# Designing a minibinder for an ACT domain-containing protein

The target is an ACT domain-containing protein from Eubacteriales.

Target sequence: MFVKQLSVFVENKQGALSDVVALLSENGINMRAISIADTQDFGVLRMIVQDCEKAKAVLKAEKVIVAVNEVVAVELADKPGALSEVLKVLSGGGVNVEYMYAFVNPVKQSSACVVLRATDNEKAAGLLKERNIPLISQEELDAI

Starting binder: MSEIRRPLRGMSEEFLRLIAREDPRVYVVRDEETGEYYIAIRRDRSERAVDLFVEFLRLLAEEGELTPENVRRLIRIFVRR

Folding the sequences together gives this model.
């Protein structure tokens, strides 16, 4: 089970990032997590939001170039080595992680959460489930 | 000048033609033996920047959002100095 991520193309020019964030905020869209993959000329803004399809529509109406893709959301135990365990499970199963970033789990205050994109998300999710590592569903994220 | 090549799986012929016309530093190459298409970038760009750009193009193609307008805008930004 995967969660939806917005991927927003952003020029490297003044105000571009803040304009996207403001547009979503003005339309009542809460951001759960944000990360930017930046290069010299452009970036891709990656976001987890509560209402991904509304966010996409809002951005498209303002001619912002946006896509939606799936990522795996993982709940980490609040102890040293929790992330290392996740990464060892994936690498041991031959799954490559392309990127990851953290987000705050509003349901459990004492746990950390990460979003990751694997080359093979289905295999990644399967390997983690086999090891009883909890995945966070889109329904759970939508519940606040 | 060196170039970086990445596969263009799943992209339409319309997109391929648009790339070839927009800027000569970004173009499409066809492998004659396999028939596969590659985007080739003849510009001093890091592999990271090329990978990120190609990933985003693929995401748009999967959603049917790889329009002529979007292609033009993306290519122009990517090749800008």
């Amino acid at each position: 089970m995967f969660v939806k991520q917005l991927s927003v193309f952003v020029e490297n020019k003044q105000g571009a990032l803040s304009d996207v964030v403001a547009l979503l905020s003005e339309n009542g869209i809460n951001m759960r997590a944000i990360s930017i993959a930046d290069t010299q000329d452009f970036g891709v803004l990656r976001m987890i939001v509560q209402d991904c399809e509304k966010a996409k529509a809002v951005l498209k109406a303002e001619k912002v170039i946006v896509a939606v893709n799936e990522v795996v959301a993982v709940e980490l135990a609040d102890k040293p080595g929790a992330l290392s365990e996740v990464l060892k499970v994936l690498s041991g199963g031959g799954v490559n992680v392309e990127y990851m970033y953290a987000f705050v789990n509003p349901v459990k205050q004492s746990s950390a959460c990460v979003v990751l994109r694997a080359t093979d998300n289905e295999k990644a999710a399967g390997l983690l489930k086999e090891r009883n590592i909890p995945l966070i569903s889109q329904e759970e994220l939508d519940a606040i | 000048m060196s170039e970086i090549r990445r596969p263009l799986r799943g992209m339409s012929e319309e997109f391929l033609r648009l790339i070839a016309r927009e800027d000569p530093r970004v173009y499409v190459v066809r492998d004659e033996e396999t028939g596969e298409y590659y985007i080739a970038i003849r510009r001093d760009r890091s592999e990271r920047a090329v990978d990120l750009f190609v990933e985003f193009l693929r995401l748009l193609a999967e959603e049917g959002e790889l329009t002529p307008e979007n292609v033009r805008r993306l290519i122009r930004i990517f090749v800008r100095r």

All structures and binding outcomes here are computed predictions, not measurements.

## Arg48Lys and Arg80Tyr

Problem: The starting binder is the first incumbent, or best design so far. Its Arg48, in helix 2, hydrogen-bonds to the backbone of target Asp38, and its loop residue Arg80 forms a salt bridge with target Glu11. Is the Arg48Lys/Arg80Tyr mutant predicted to bind less well?

Solution: Yes, less well. Neither new residue holds a contact. Lysine has less reach than arginine and tyrosine lacks its charge, so either could contribute.

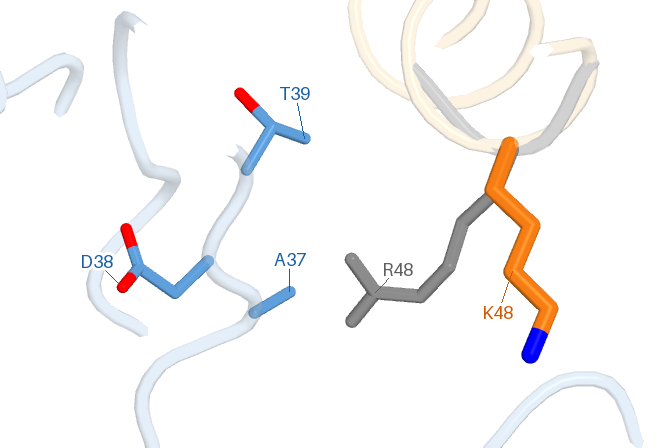
Arg48Lys near target Ala37, Asp38 and Thr39, with the old side chain gray, the new one orange and target residues blue. Throughout, dashed lines are the polar contacts of just the one model drawn; only those that persist from model to model count as bonds in the text.

## Leu59Asp, Glu65Arg and Asn70His

Problem: Binder Leu59 (helix 2) rests against target Asn69, Glu65 (a loop) pairs with target Lys60, and Asn70 (helix 3) touches target Ile65. Is predicted binding preserved with Leu59Asp, Glu65Arg and Asn70His?

Solution: No, it is reduced. Asp59 gains a salt bridge to target Arg117 and His70 keeps the old contact, but Arg65 sits near target Lys56 and Lys60. Repulsion between these positive charges is a likely cause.

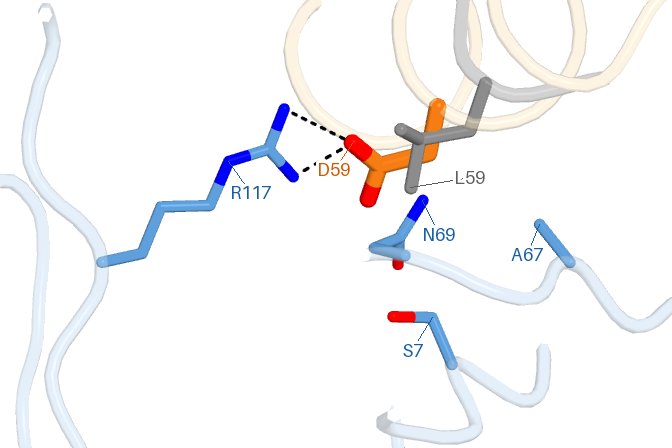
Leu59Asp beside target Ser7, Ala67, Asn69 and Arg117.

## Leu59Ala and Glu63Asp

Problem: Binder Leu59 touches target Asn69. Glu63, further along helix 2, pairs with target Lys56, lies against Ala67 and Val68, and hydrogen-bonds to the Val68 backbone. Are Leu59Ala and Glu63Asp likely to reinforce the interaction?

Solution: Yes, likely reinforced, and this mutant becomes the incumbent. Asp63 keeps all those contacts, Ala59 makes a backbone hydrogen bond to target Asn69, and binder Glu62 engages target Asn69 and Arg117, although binder Arg80 loses its salt bridge. Shorter side chains may let the helix settle closer.

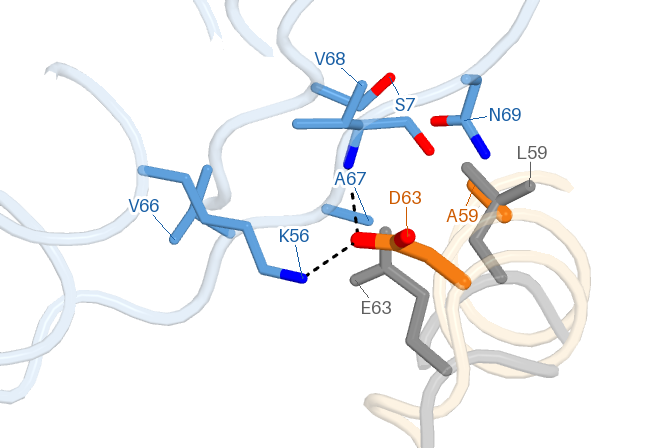
Glu63Asp and Leu59Ala near target Lys56, Ala67, Val68 and Asn69.

## Ser46Pro and Phe78Leu

Problem: Binder Ser46, in a loop, has no lasting target contact, while Phe78 in helix 3 meets target Phe42. Is the Ser46Pro/Phe78Leu mutant expected to bind less well than the incumbent?

Solution: Yes, far less well. Neither new residue engages the target, and the binder shifts, losing contacts with target Asp38, Thr39 and Asp41. Proline may distort the loop leading into helix 2, though its effect is not isolated.

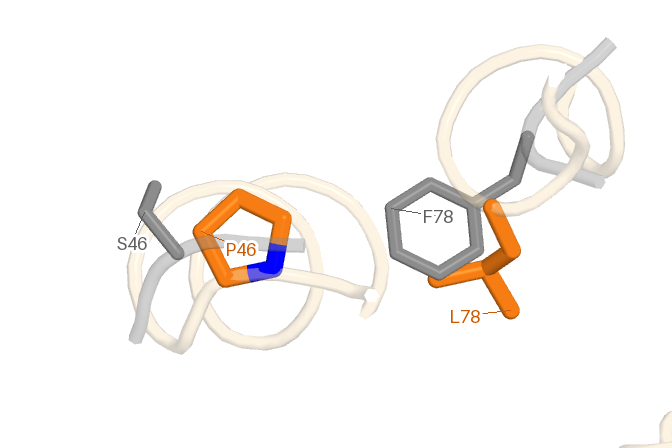
Phe78Leu and Ser46Pro, with the old binder laid onto the new pose and no target residue close enough to draw.

## Arg48Tyr and Ala49Ser

Problem: In helix 2, binder Arg48 bonds to the backbone of target Asp38, and Ala49 rests on target Thr39. Does modelled binding survive Arg48Tyr and Ala49Ser?

Solution: No, it falls sharply. In a shifted pose, Tyr48 meets target Arg46 and Tyr99, while Ser49 only grazes target Asp41. Binder Glu55 loses its salt bridge to target Arg46, and Phe53 leaves target Phe42. The new contacts apparently fail to make up for displacing the helix.

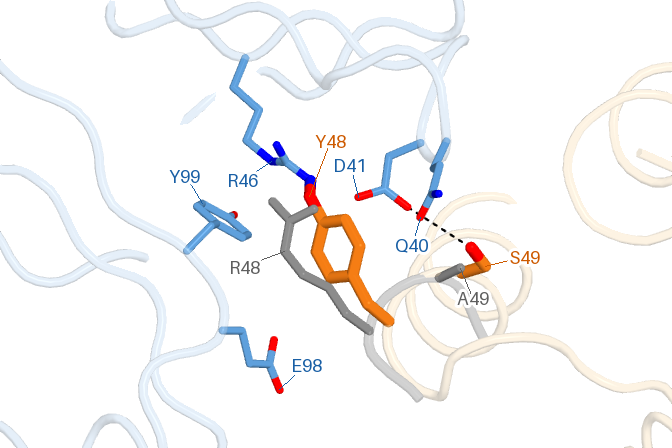
Arg48Tyr and Ala49Ser near target Asp41, Arg46 and Tyr99, with the old binder laid onto the new pose.

## Ala59Ser, Leu60Phe and Arg80Lys

Problem: Binder Ala59 has its backbone bond to target Asn69, neighboring Leu60 touches target Ile65, and Arg80 now lacks a partner. Should Ala59Ser, Leu60Phe and Arg80Lys strengthen the predicted interaction?

Solution: No, they likely undermine it. Ser59 bonds to target Asn69, Phe60 covers Ile65 and Ala67, and Lys80 brushes Asp41. Binder Leu52 and Phe53, however, lose target Val44 and Phe42 respectively, perhaps because the added bulk nudges helix 2.

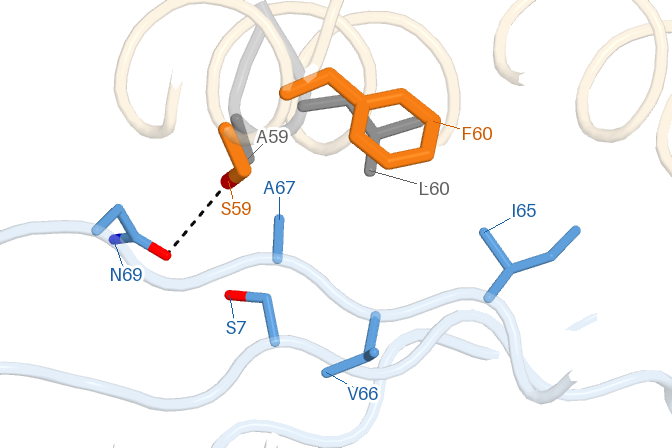
Ala59Ser and Leu60Phe beside target Ile65, Ala67 and Asn69.

## Arg45Ala and Asp63Phe

Problem: Binder Arg45, in a loop, pairs with target Asp41, and Asp63 grips target Lys56 and the Val68 backbone. Is the Arg45Ala/Asp63Phe mutant predicted to bind less well?

Solution: Yes, less well. Ala45 loses contact, though binder Arg43 takes over its salt bridge. Phe63 lies against target Lys4, Val68, Asn69 and Glu70, but the ring cannot replace the acid's polar bonds, which probably matters.

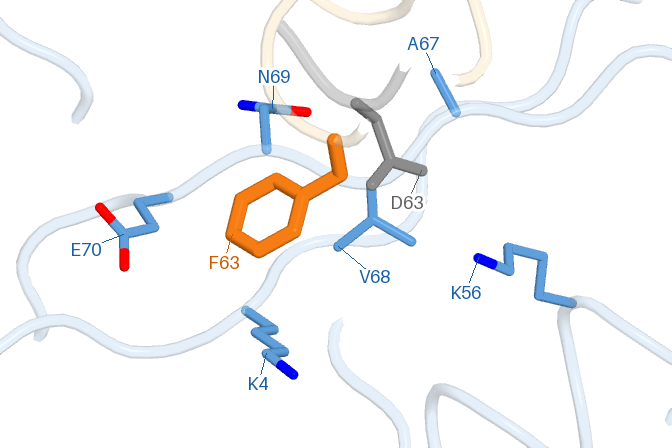
Asp63Phe among target Lys4, Lys56, Val68, Asn69 and Glu70.

## Phe56Leu and Ala59Glu

Problem: Binder Phe56, midway along helix 2, covers target Ser7, Val8, Phe9, Val44 and Ile65, while Ala59 bonds to target Asn69. Is computed binding preserved with Phe56Leu and Ala59Glu?

Solution: Yes, essentially preserved, and the incumbent stays. Leu56 reaches only target Phe9 and Val44, while Glu59 adds a salt bridge to target Arg46 and a hydrogen bond to Tyr99. Polar gains may offset lost packing.

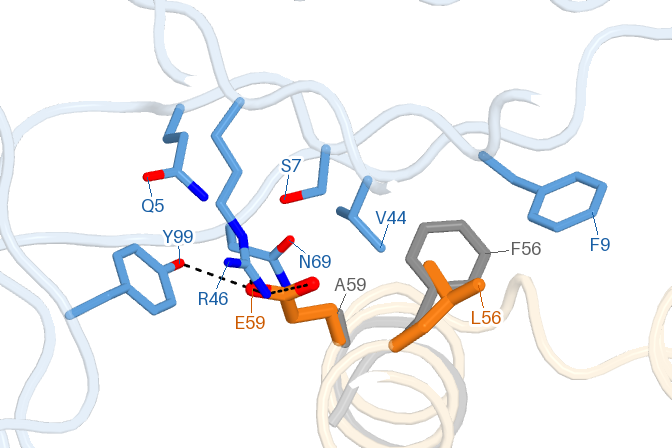
Ala59Glu and Phe56Leu near target Phe9, Val44, Arg46, Asn69 and Tyr99.

## Arg42Pro and Arg58Glu

Problem: Neither binder Arg42 (strand 3) nor Arg58 (helix 2) keeps hold of the target. Are Arg42Pro and Arg58Glu likely to reinforce the interaction?

Solution: No, it is likely left as is. The replacements make no lasting contact either, which may explain why such drastic changes are tolerated.

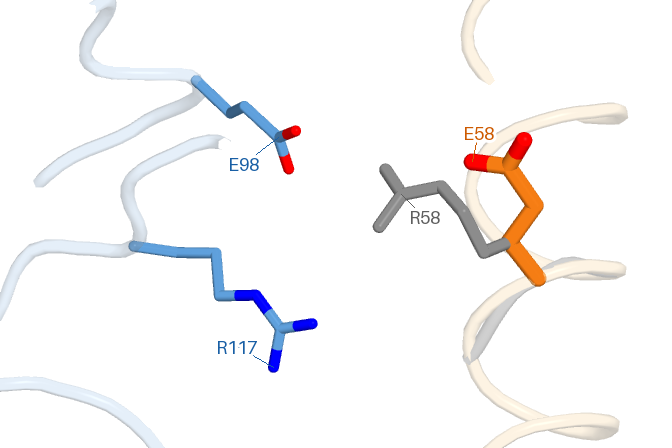
Arg58Glu near target Glu98 and Arg117.

## Arg48Leu and Ala59Leu

Problem: Binder Arg48 hydrogen-bonds to target Asp38, and Ala59 to target Asn69. Is the Arg48Leu/Ala59Leu mutant expected to bind less well?

Solution: No, about as well, so the incumbent stays. Leu48 loses contact, Leu59 leans on target Asn69, and binder Arg80 regains target Glu11. The Arg48 bond thus seems dispensable here, and Ala59 alone may not explain the earlier gain.

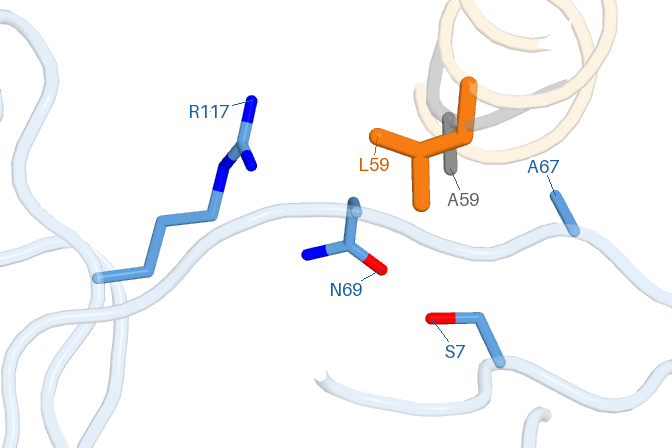
Ala59Leu beside target Ser7, Ala67, Asn69 and Arg117.

## Phe53Tyr and Asn70Val

Problem: Binder Phe53, in helix 2, lies against target Phe42, and Asn70 against target Ile65. Does predicted binding hold up with Phe53Tyr and Asn70Val?

Solution: No, it is reduced. Both replacements keep their partners, while binder Glu62 loses its hydrogen bond to target Asn69. That bond also disappears in the previous mutant without harm, so the contacts leave this result unexplained.

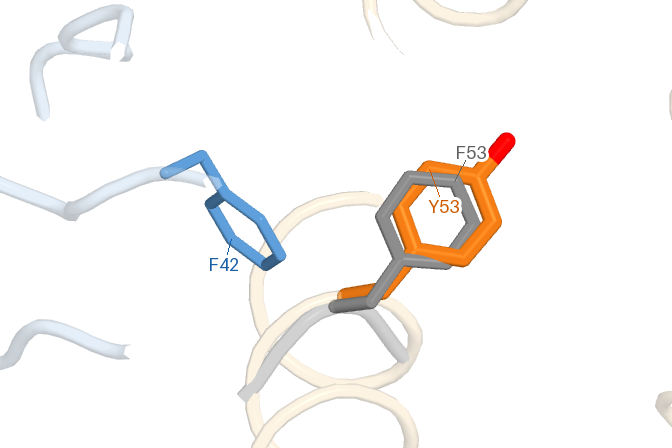
Phe53Tyr beside target Phe42.

## Glu62Tyr and Asp63Trp

Problem: Late in helix 2, binder Glu62 engages target Asn69 and Arg117, and Asp63 engages target Lys56, Ala67 and Val68. Are Glu62Tyr and Asp63Trp expected to reinforce the interaction?

Solution: No, they likely undermine it severely. Tyr62 only skims target Glu70. Trp63 touches target Lys4 and keeps the Val68 backbone bond, but both salt bridges vanish. This basic patch appears to favor acids over bulky rings.

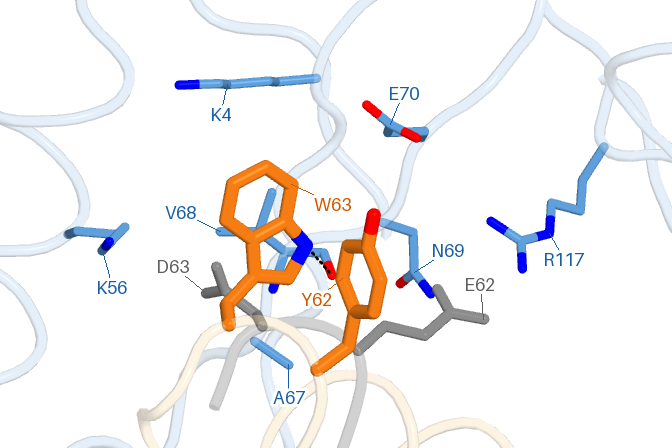
Asp63Trp and Glu62Tyr near target Lys4, Lys56, Val68, Glu70 and Arg117.

## Leu52Met and Leu74Ile

Problem: Binder Leu52 (helix 2) covers target Ala37, Phe42 and Val44, and Leu74 (helix 3) covers target Phe9 and Ile65. Is the Leu52Met/Leu74Ile mutant predicted to bind less well?

Solution: No, about equally well, leaving the incumbent in place. Met52 trades target Val44 for Asp38 and Thr39, and Ile74 keeps both partners. Similarly sized nonpolar chains seem to serve alike.

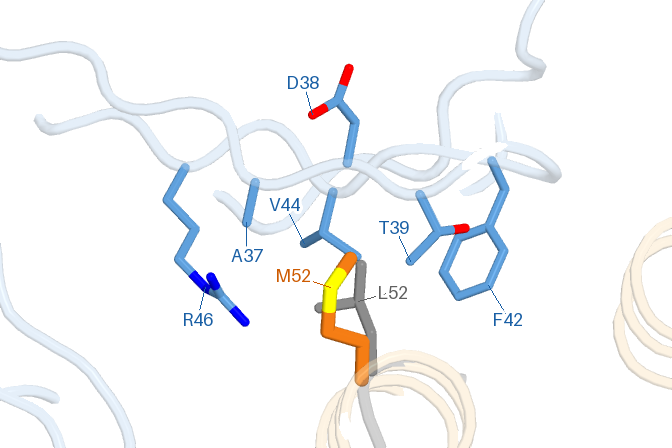
Leu52Met among target Ala37, Asp38, Thr39, Phe42 and Val44.

## Leu52Phe and Phe53Met

Problem: Binder Leu52 and Phe53 both touch target Phe42, with Leu52 also reaching Ala37 and Val44. Is modelled binding preserved with Leu52Phe and Phe53Met?

Solution: No, it drops. Phe52 touches the same target residues as Met52 in the previous mutant, and Met53 adds target Phe9. These contacts do not explain the drop, though the rigid ring may fit poorly at 52 or be missed at 53.

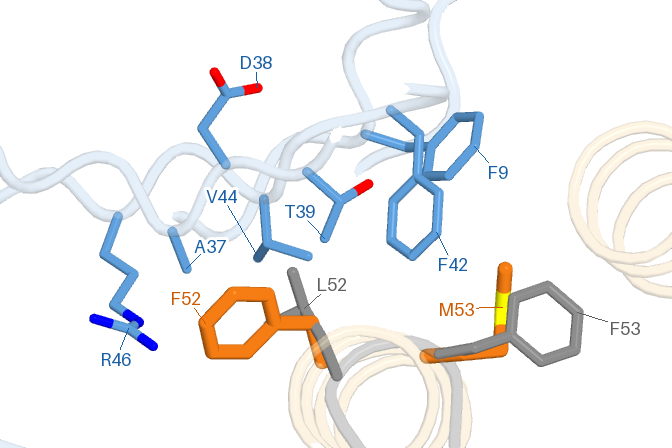
Leu52Phe and Phe53Met near target Phe9, Ala37, Thr39 and Phe42.

## Met11Leu and Leu74Met

Problem: Binder Met11, in a loop, makes no lasting target contact, while Leu74 touches target Phe9 and Ile65. Are Met11Leu and Leu74Met likely to reinforce the interaction?

Solution: Yes, likely reinforced, making this mutant the incumbent. Leu11 stays off the interface and Met74 touches only target Phe9, but binder Phe53 gains target Phe9 and Phe78 gains target Asp41. Flexible methionine may help its neighbors settle, though Leu11 could contribute indirectly.

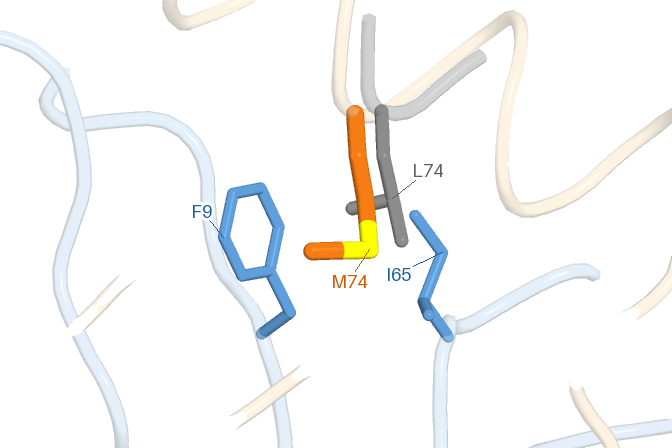
Leu74Met beside target Phe9 and Ile65.

## Phe15Gln, Phe56Met and Phe78Leu

Problem: Binder Phe15, in helix 1, is off the interface. Phe56 covers target Ser7, Val8, Phe9 and Val44, and Phe78 touches target Asp41 and Phe42. Is the Phe15Gln/Phe56Met/Phe78Leu mutant expected to bind less well?

Solution: No, it is predicted to bind better and becomes the incumbent. Met56 keeps the old contacts and adds target Val66, Gln15 makes none, and Leu78 only brushes target Phe42. Binder Arg58 gains a salt bridge to target Glu98. Methionine may mold better to the target's strands, but no substitution earns sole credit. Tolerance of Leu78 here also points toward Ser46Pro as the cause of the earlier large loss.

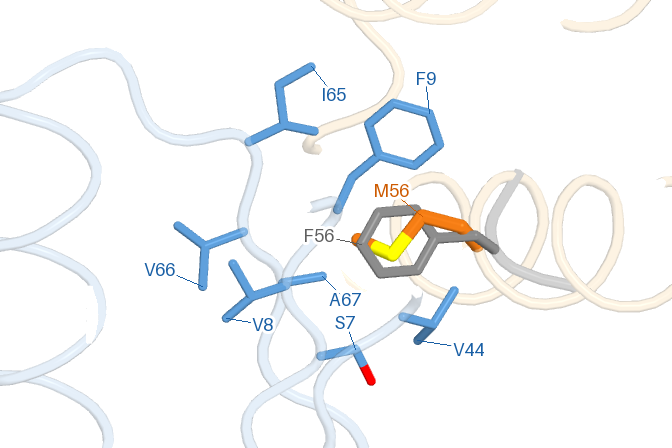
Phe56Met against target Ser7, Val8, Phe9, Val44 and Val66.

## What the predictions favor

This last mutant is the best overall, with a confidently modelled interface and far better predicted binding than the start. It carries Met11Leu, Phe15Gln, Phe56Met, Leu59Ala, Glu63Asp, Leu74Met and Phe78Leu.

Final binder: MSEIRRPLRGLSEEQLRLIAREDPRVYVVRDEETGEYYIAIRRDRSERAVDLFVEMLRALAEDGELTPENVRRMIRILVRR

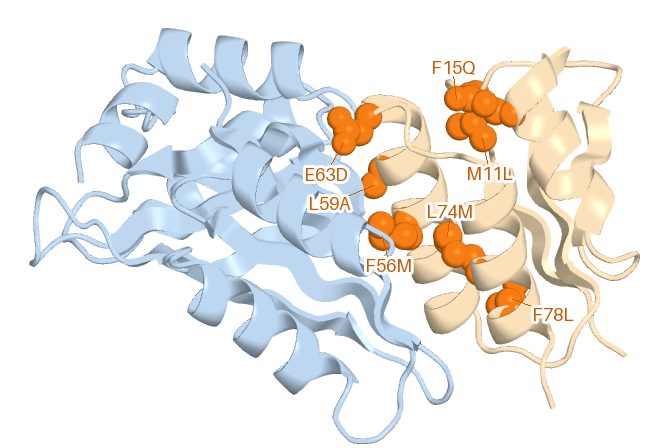
The final complex, with the target pale blue, the binder pale orange and side chains that differ from the start as orange spheres.

The predictions favor nonpolar side chains from helices 2 and 3 over target Phe9, Phe42, Val44 and Ile65. Leucine or methionine suits binder position 52, phenylalanine 53 and leucine 60, and methionine at 56 and 74 appears in improved mutants.

Around this patch, they favor complementary charges. Acids at binder positions 55, 62, 63 and 65 meet target Arg46, Arg117, Lys56 and Lys60, while arginines at 45, 58 and 80 meet target Asp41, Glu98 and Glu11. Position 59 tolerates alanine, leucine or glutamate.

Because substitutions are tested in groups, the warnings are inferences: avoid aromatic rings at binder positions 62 and 63, positive charge at 65, proline at 46, and tyrosine at 48 together with serine at 49.